Student: The target is a TNase-like domain-containing protein from Alphaproteobacteria: MRLFGIDAPEMDHPYGKQAKWAMVKLCKGHLITAEIVDEDAHGRTVARCLLPDGRDLSAELVKQGLALDWPKYSGGKYRGLETEGVRKKLWRAAVRQQGRAELWDKYPTAQQRRDNS

The starting minibinder is: QSLKEKLKKGGLFYAKPKDKKTGKPKPLLFADPDNIRPDPDKKDTYIITDNKGKEFIVDEKDISEVPDIQ

Backbone model:
């Protein structure tokens, strides 16, 4: 499952666990009905998820500086909610949107360096 | 690791309940293990309860942990 219109860090990339934790905190105390909006190339459900008060979970993650707007999928819906400097903070997601994910290999995480030894 | 063990650890979960009357059940997203309990009368079946007390019946195979938010 993926959230609509945003680009969150991978779980093994910086801020990935914090983004998941923020989502867990937003969902606590609620049962959320997900609206399926698409299916990605890997067969994952793409869903729009709203809190009971109508807040958009994708928007809430972007407001917290834990995800980027992904204009290819959102049409720019969340761009104005991005925090200052978030594209430098989440640079791996930003370069992925540009089709430049090969840059990840030039700047491996500490986990990736340990796995390659 | 069994679903029961994953539910006790907590996390983010995704369920597709079966609805005999409508044919288009909306998936459910939850993070609180108190939202879900085993059905005492049916093997491999769970009951998910919303904040209003509405119950959704779901097979174990239709519940999964969400590993990635992307």
């Amino acid at each position: 499952m993926r959230l609509f219109g945003i680009d969150a860090p991978e779980m093994d990339h910086p801020y990935g666990k914090q983004a998941k934790w923020a989502m867990v905190k937003l969902c606590k105390g609620h049962l959320i009905t997900a609206e399926i909006v698409d299916e990605d190339a890997h067969g994952r459900t793409v869903a729009r998820c709203l809190l009971p008060d109508g807040r958009d979970l994708s928007a809430e993650l972007v407001k917290q500086g834990l995800a980027l707007d992904w204009p290819k999928y959102s049409g720019g819906k969340y761009r104005g909610l991005e925090t200052e400097g978030v594209r430098k903070k989440l640079w791996r997601a930003a370069v992925r949107q540009q089709g430049r994910a090969e840059l990840w290999d030039k700047y491996p995480t500490a986990q990736q360096r340990r796995d390659n030894s | 690791q069994s679903l029961k063990e994953k539910l006790k650890k907590g996390g983010l979960f995704y369920a597709k309940p079966k609805d005999k009357k409508t044919g288009k059940p909306k998936p459910l997203l939850f993070a609180d293990p108190d939202n879900i309990r085993p059905d005492p009368d049916k093997k491999d079946t769970y009951i998910i309860t919303d904040n209003k007390g509405k119950e959704f019946i779901v097979d174990e195979k239709d519940i999964s942990e969400v590993p990635d938010i992307q």

How does it sit?

Tutor: Its second strand pairs with the target's backbone, binder Pro27 with target Ala34 and binder Leu29 with target Ile32. Binder Leu12, Tyr14 and Leu29 cover a hydrophobic patch including target Met1, Met23 and Cys27, while other binder side chains surround target Leu31. Every structure and outcome here is a computed prediction, not a measurement.

Student: Binder Phe56 rests on target Leu31. How would binding shift with F56L?

Tutor: It would probably strengthen, making this the incumbent. Leu56 has no steady target contact, though binder Val66 now reaches target Met1. The contacts don't really explain the gain.

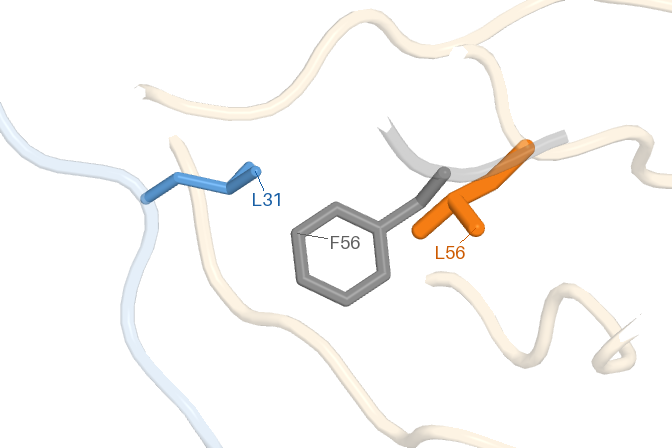
F56L beside target Leu31, with the old side chain gray, the new one orange and target residues blue. Each close-up shows one of several predicted models, with close polar atoms joined by dashes; the text counts only contacts that most of the models share.

Student: Binder Tyr14 touches target Met1 and Thr45, Asn35 grazes target Leu31, and Lys26 now has no steady partner. Is Y14F/K26R/N35F an improvement or a liability?

Tutor: A predicted improvement, and all three carry forward. Phe14 adds target Ala34, Phe35 lies across target Gly29, His30 and Leu31, and Arg26 stays free. More nonpolar packing may help, but no single swap can take the credit.

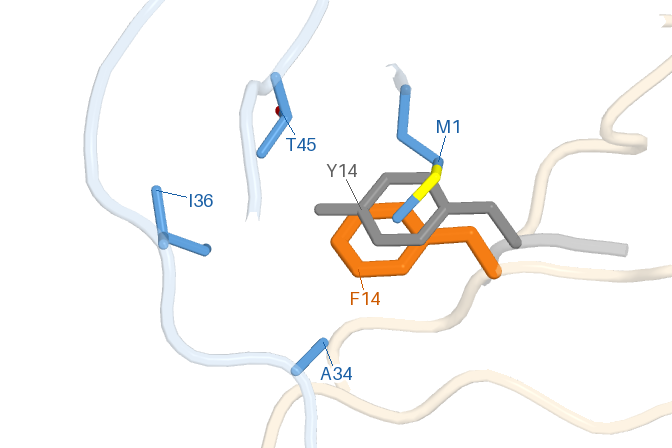
Y14F with target Met1, Ala34, Ile36 and Thr45.

Student: How does F14Y/L28F/L29F/I69M fare? Binder Phe14 touches target Met1, Ala34 and Thr45; Leu28, target Leu31; Leu29, target Met1, Cys27 and Ile32; and Ile69, a patch around target Leu3 and Met23.

Tutor: Far worse in the prediction. Tyr14 hydrogen-bonds to target Thr45, Phe28 keeps target Leu31, Phe29 trades target Cys27 for Leu3, Ala34 and Cys49, and Met69 loses its hold. Crowding at 29 or the loosened tail could be responsible.

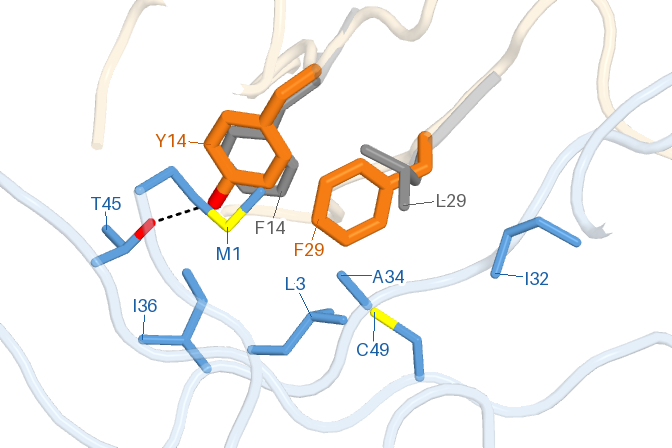
L29F and F14Y with target Met1, Ile32, Ala34, Thr45 and their neighbors.

Student: Binder Pro17, Asp41 and Leu56 have no steady target contact, and Thr49 brushes target Leu31. What would P17A/D41N/T49L/L56F do to binding?

Tutor: Probably strengthen it, so this becomes the incumbent, with Phe56 restored. Leu49 and Phe56 only graze target Leu31, and Ala17 and Asn41 stay clear. Elsewhere, binder Lys16 and Arg26 gain hydrogen bonds to target Thr45 and Thr33, respectively, suggesting an indirect benefit.

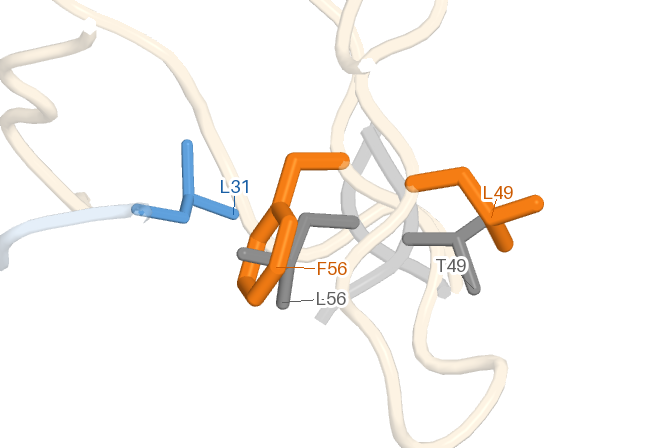
T49L and L56F near target Leu31.

Student: Binder Asp32, in a loop, forms a salt bridge with target Lys28 and a hydrogen bond to target Gly29's backbone. Does D32S help or hurt?

Tutor: It is predicted to hurt. Ser32 keeps neither interaction, probably because it is uncharged and too short.

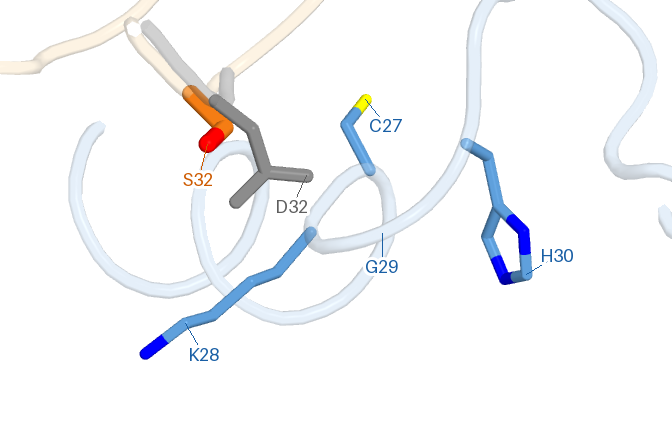
D32S with target Cys27, Lys28, Gly29 and His30.

Student: Binder Leu29 now sits against target Cys27 and Cys49. How does L29M compare with the incumbent?

Tutor: It is expected to fare worse. Met29 keeps the backbone pairing and reaches target Met1, Met23, Ile32 and Cys49, but leaves Cys27. Leucine's compact, branched shape may fit better than a flexible chain.

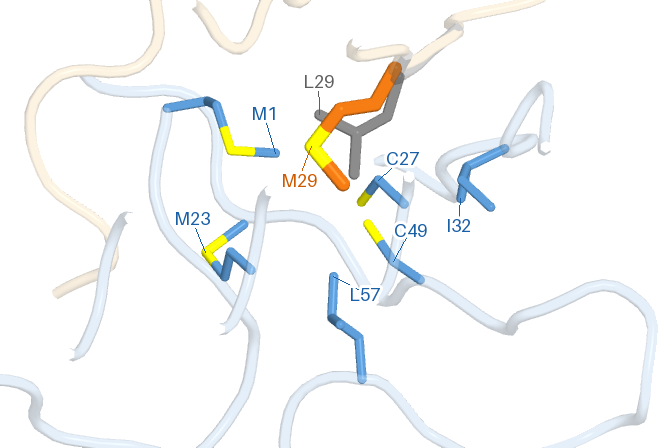
L29M among target Met1, Met23, Cys27, Ile32, Cys49 and Leu57.

Student: And how would binding respond to L29Y, replacing that same leucine by the target's cysteines?

Tutor: It would likely weaken greatly. Tyr29 touches what methionine did, plus target Ala34, while binder Phe14 and Lys16 lose target Thr45. A bulky ring with a polar tip probably disturbs this nonpolar pocket, so touching more needn't mean fitting better.

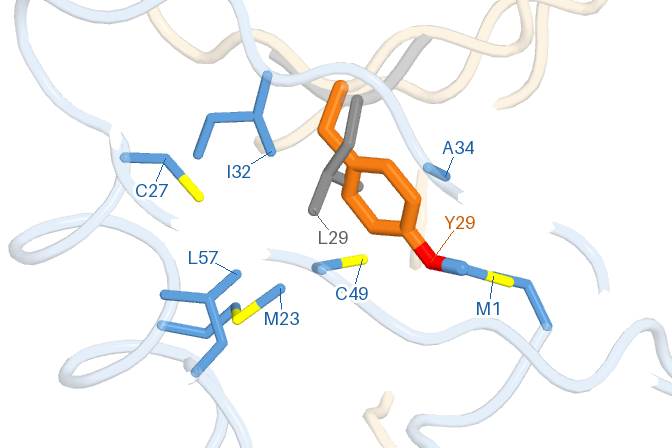
L29Y with target Met1, Met23, Cys27, Ile32, Ala34, Cys49 and Leu57.

Student: Binder Phe14, on the first strand, lies on target Met1 and Thr45. Is F14N an asset or a liability?

Tutor: A large predicted liability. Asn14 makes no steady contact, and the hydrogen bonds from binder Lys16 and Arg26 vanish. The ring seems to provide packing that a small amide cannot.

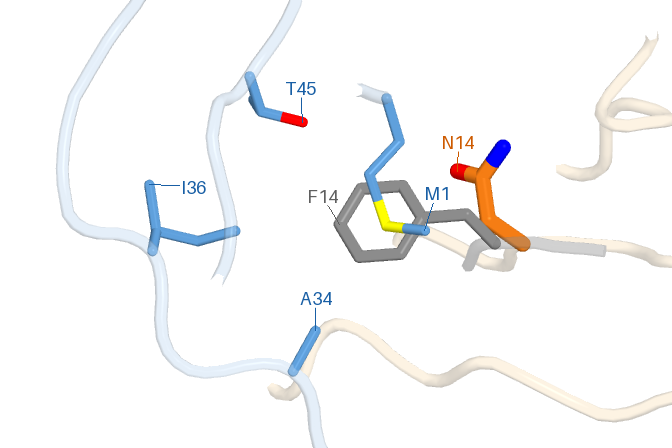
F14N with target Met1, Ala34, Ile36 and Thr45.

Student: Binder Leu12 meets Met23 and Cys27 on a target helix. How does L12Q fare?

Tutor: Worse, by prediction. Gln12 keeps only target Met23, and binder Leu29 also loses target Cys27. A polar amide probably suits these sulfur-containing, hydrophobic side chains poorly.

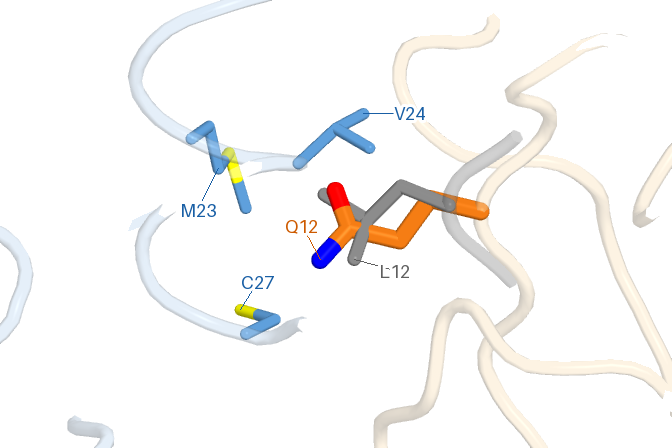
L12Q beside target Met23, Val24 and Cys27.

Student: How would L12F/P27R/D50F/V66I shift binding? Binder Leu12 touches that helix, Pro27 meets target Ala34 and Ile36, Asp50 grazes target Leu31, and Val66 touches target Met1.

Tutor: It would probably weaken sharply. The new residues keep those partners, with Phe50 closer against target Leu31, but binder Phe14 and Lys16 lose target Thr45, and binder Leu29 loses target Cys27. Larger side chains may unsettle their neighbors, though the culprit is unclear.

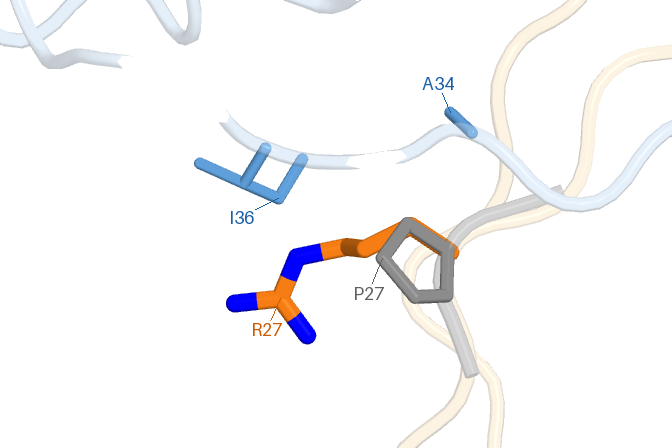
P27R with target Ala34 and Ile36.

Student: Binder Leu28 leans on target Leu31, which binder Asp50 and Phe56 just brush. Does L28E/D50S/F56I improve binding?

Tutor: It is a modelled liability. Glu28 keeps target Leu31 and hydrogen-bonds to target Thr33, while Ser50 and Ile56 remain marginal. Binder Arg26 and Lys16 lose their hydrogen bonds, which may outweigh the additions.

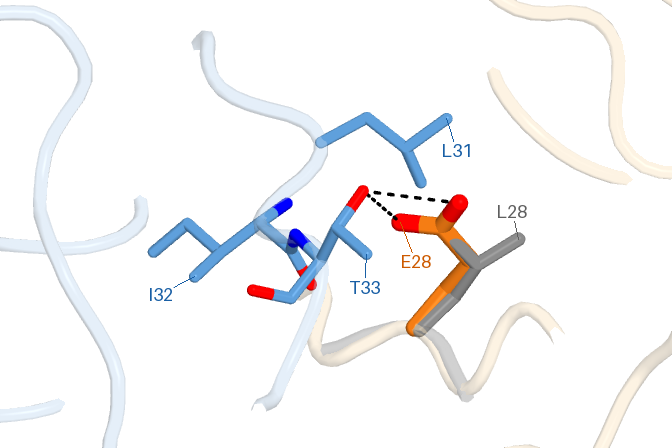
L28E with target Leu31, Ile32 and Thr33.

Student: Binder Leu28 touches target Leu31, Phe35 covers target Gly29 through Leu31, and Glu55 has no steady partner. How does L28I/F35N/E55T compare?

Tutor: It is predicted to fare far worse. Ile28 and Asn35 touch only target Leu31, and Thr55 stays free. Uncovering the target's loop is a plausible cost, but it isn't isolated.

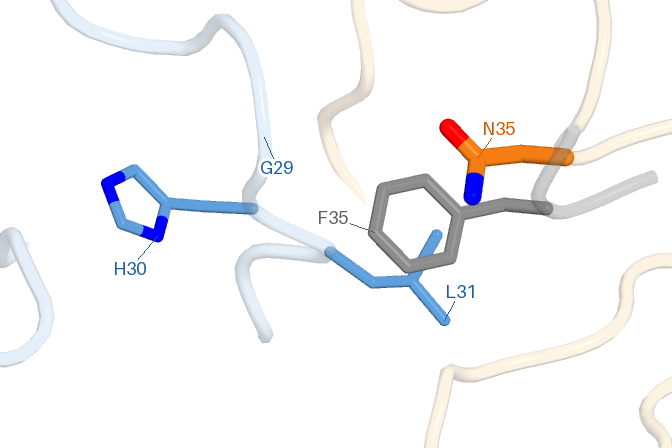
F35N beside target Gly29, His30 and Leu31.

Student: What would F14Y/F35H/D68E do? Binder Phe14 rests on target Met1 and Thr45, Phe35 covers that loop, and Asp68 skims target Met1 and Arg44.

Tutor: Binding would likely weaken. Tyr14 keeps both partners, but His35 retains only target Leu31, and Glu68 touches target Met11 while approaching target Glu10. Lost packing and repulsion between like charges could both contribute.

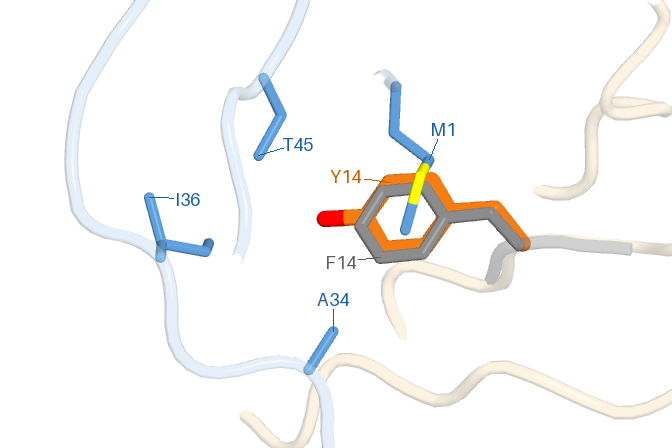
F14Y with target Met1, Ala34, Ile36 and Thr45.

Student: Is F14Y/P27I/P67S/Q70R a help or a hindrance? Binder Phe14 and Pro27 sit as before, Pro67 contacts target Met11 and Lys20, and Gln70 grazes target Glu10.

Tutor: A major hindrance, as computed. Tyr14 loses target Thr45, which Ile27 now touches, and Ser67 barely reaches its partners. Arg70 forms a salt bridge with target Glu10 but nears the like-charged target Arg96. The bridge apparently cannot offset the other changes.

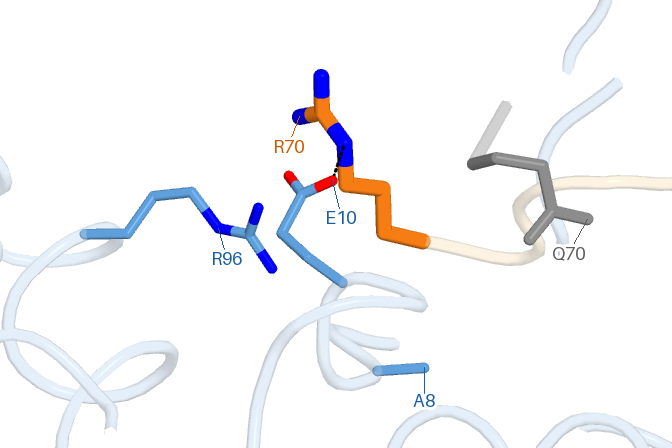
Q70R with target Ala8, Glu10 and Arg96, the old binder overlaid on the new pose.

Student: Binder Phe14 meets target Met1 and Thr45, Pro27 meets target Ala34 and Ile36, and Asp50 skims target Leu31. How does F14M/P27L/D50V fare?

Tutor: Much worse in the model. Leu27 keeps the backbone pairing and Val50 settles on target Leu31, but Met14 holds only target Met1, and binder Lys16 and Arg26 lose their hydrogen bonds. Hydrophobicity alone may not replace the ring at 14, though the other swaps cloud that reading.

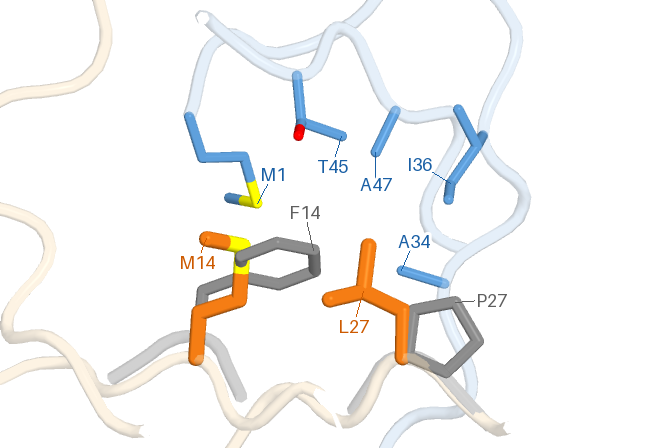
P27L and F14M with target Met1, Ala34, Ile36, Thr45 and Ala47.

Student: How would binding change with R26E/A31S/F35N/P67R? Binder Arg26 bonds to target Thr33, Ala31 touches target Cys27, Phe35 covers the target loop, and Pro67 meets target Met11 and Lys20.

Tutor: It would probably weaken. All four replacements make only glancing contact. The loss may be spread over several sites.

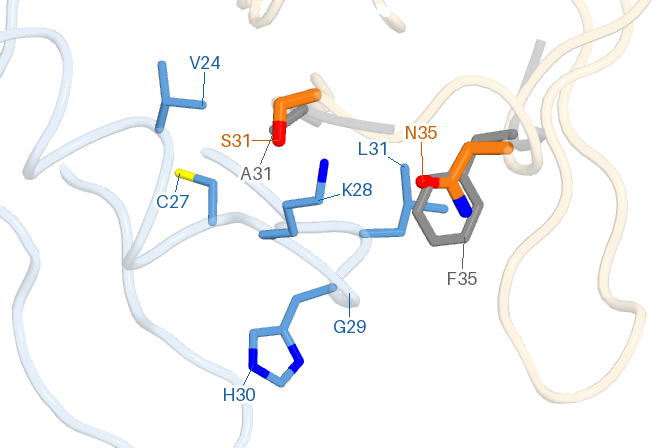
F35N and A31S with target Val24 and Cys27 through Leu31.

Student: Binder Leu12 touches target Met23 and Cys27, Asp32 pairs with target Lys28, and Val66 touches target Met1. Is L12F/D32N/V66L a gain or a liability?

Tutor: A heavy predicted liability. Phe12 adds target Val24, Asn32 keeps the bond to target Gly29 without the salt bridge, and Leu66 leaves target Met1. Binder Leu29 loses target Cys27, as with the earlier L12F, hinting at crowding. The missing charge may also matter.

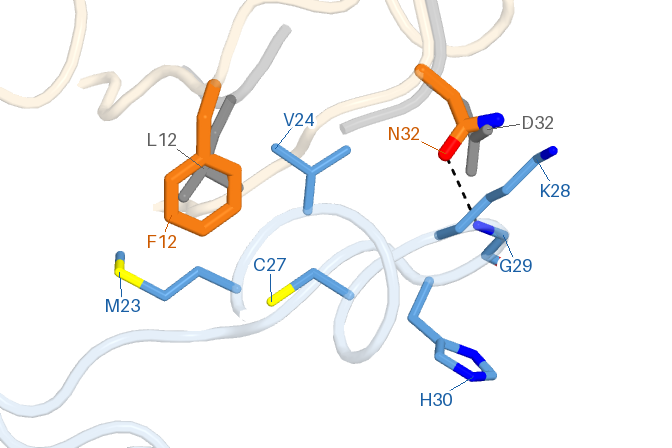
L12F and D32N with target Met23, Val24 and Cys27 through His30.

Student: How does F14V/D32L/E65Q/P67I compare? Binder Phe14 and Pro67 have their usual partners, while Asp32 and Glu65 form salt bridges with target Lys28 and Lys20, respectively.

Tutor: It is expected to fare far worse. Val14 keeps only target Met1, Leu32 merely leans on target Lys28, Gln65 disengages, and Ile67 bonds to target Lys20 through its backbone. Losing the ring and both charges probably adds up.

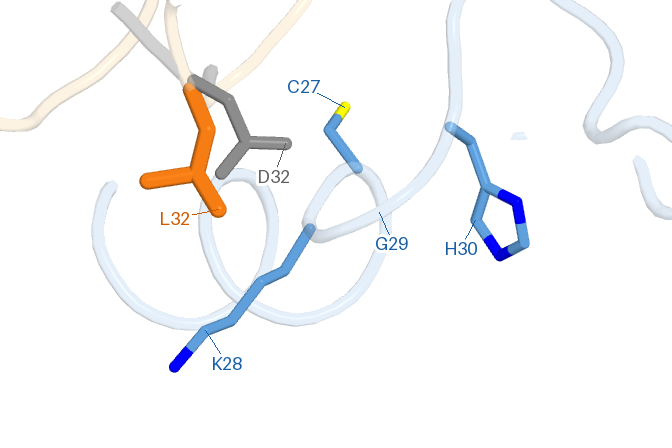
D32L with target Cys27, Lys28, Gly29 and His30.

Student: Which design is best overall?

Tutor: The incumbent from step four, carrying Y14F/P17A/K26R/N35F/D41N/T49L. It is predicted to bind far better than the start, with a confidently modelled interface.

Its sequence is: QSLKEKLKKGGLFFAKAKDKKTGKPRPLLFADPDFIRPDPNKKDTYIILDNKGKEFIVDEKDISEVPDIQ

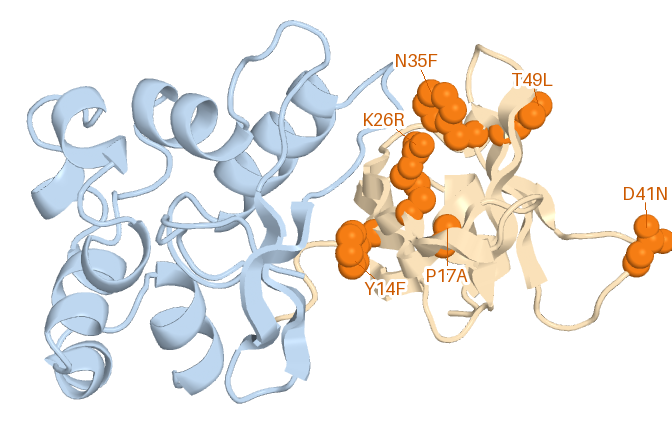
The final complex, with the target pale blue, the binder pale orange and side chains that differ from the start as orange spheres.

Student: What does this target want from a binder?

Tutor: The predictions favor a strand paired with target Ile32 and Ala34, supported by well-fitted hydrophobic side chains. Single swaps support binder Leu12 against the target helix, Phe14 over target Met1 and Thr45, Leu29 by the target's cysteines, and a negative Asp32 facing target Lys28.

With less direct evidence, they favor binder Pro27 in the paired strand, Phe35 over the target loop, nonpolar residues around target Leu31, Glu65 facing target Lys20, and Lys16 and Arg26 bonding to the target's threonines.

They disfavor polar amides at binder positions 12 and 14, longer or bulkier side chains at 29, and losing the charge at 32, even when a swap brings new contacts.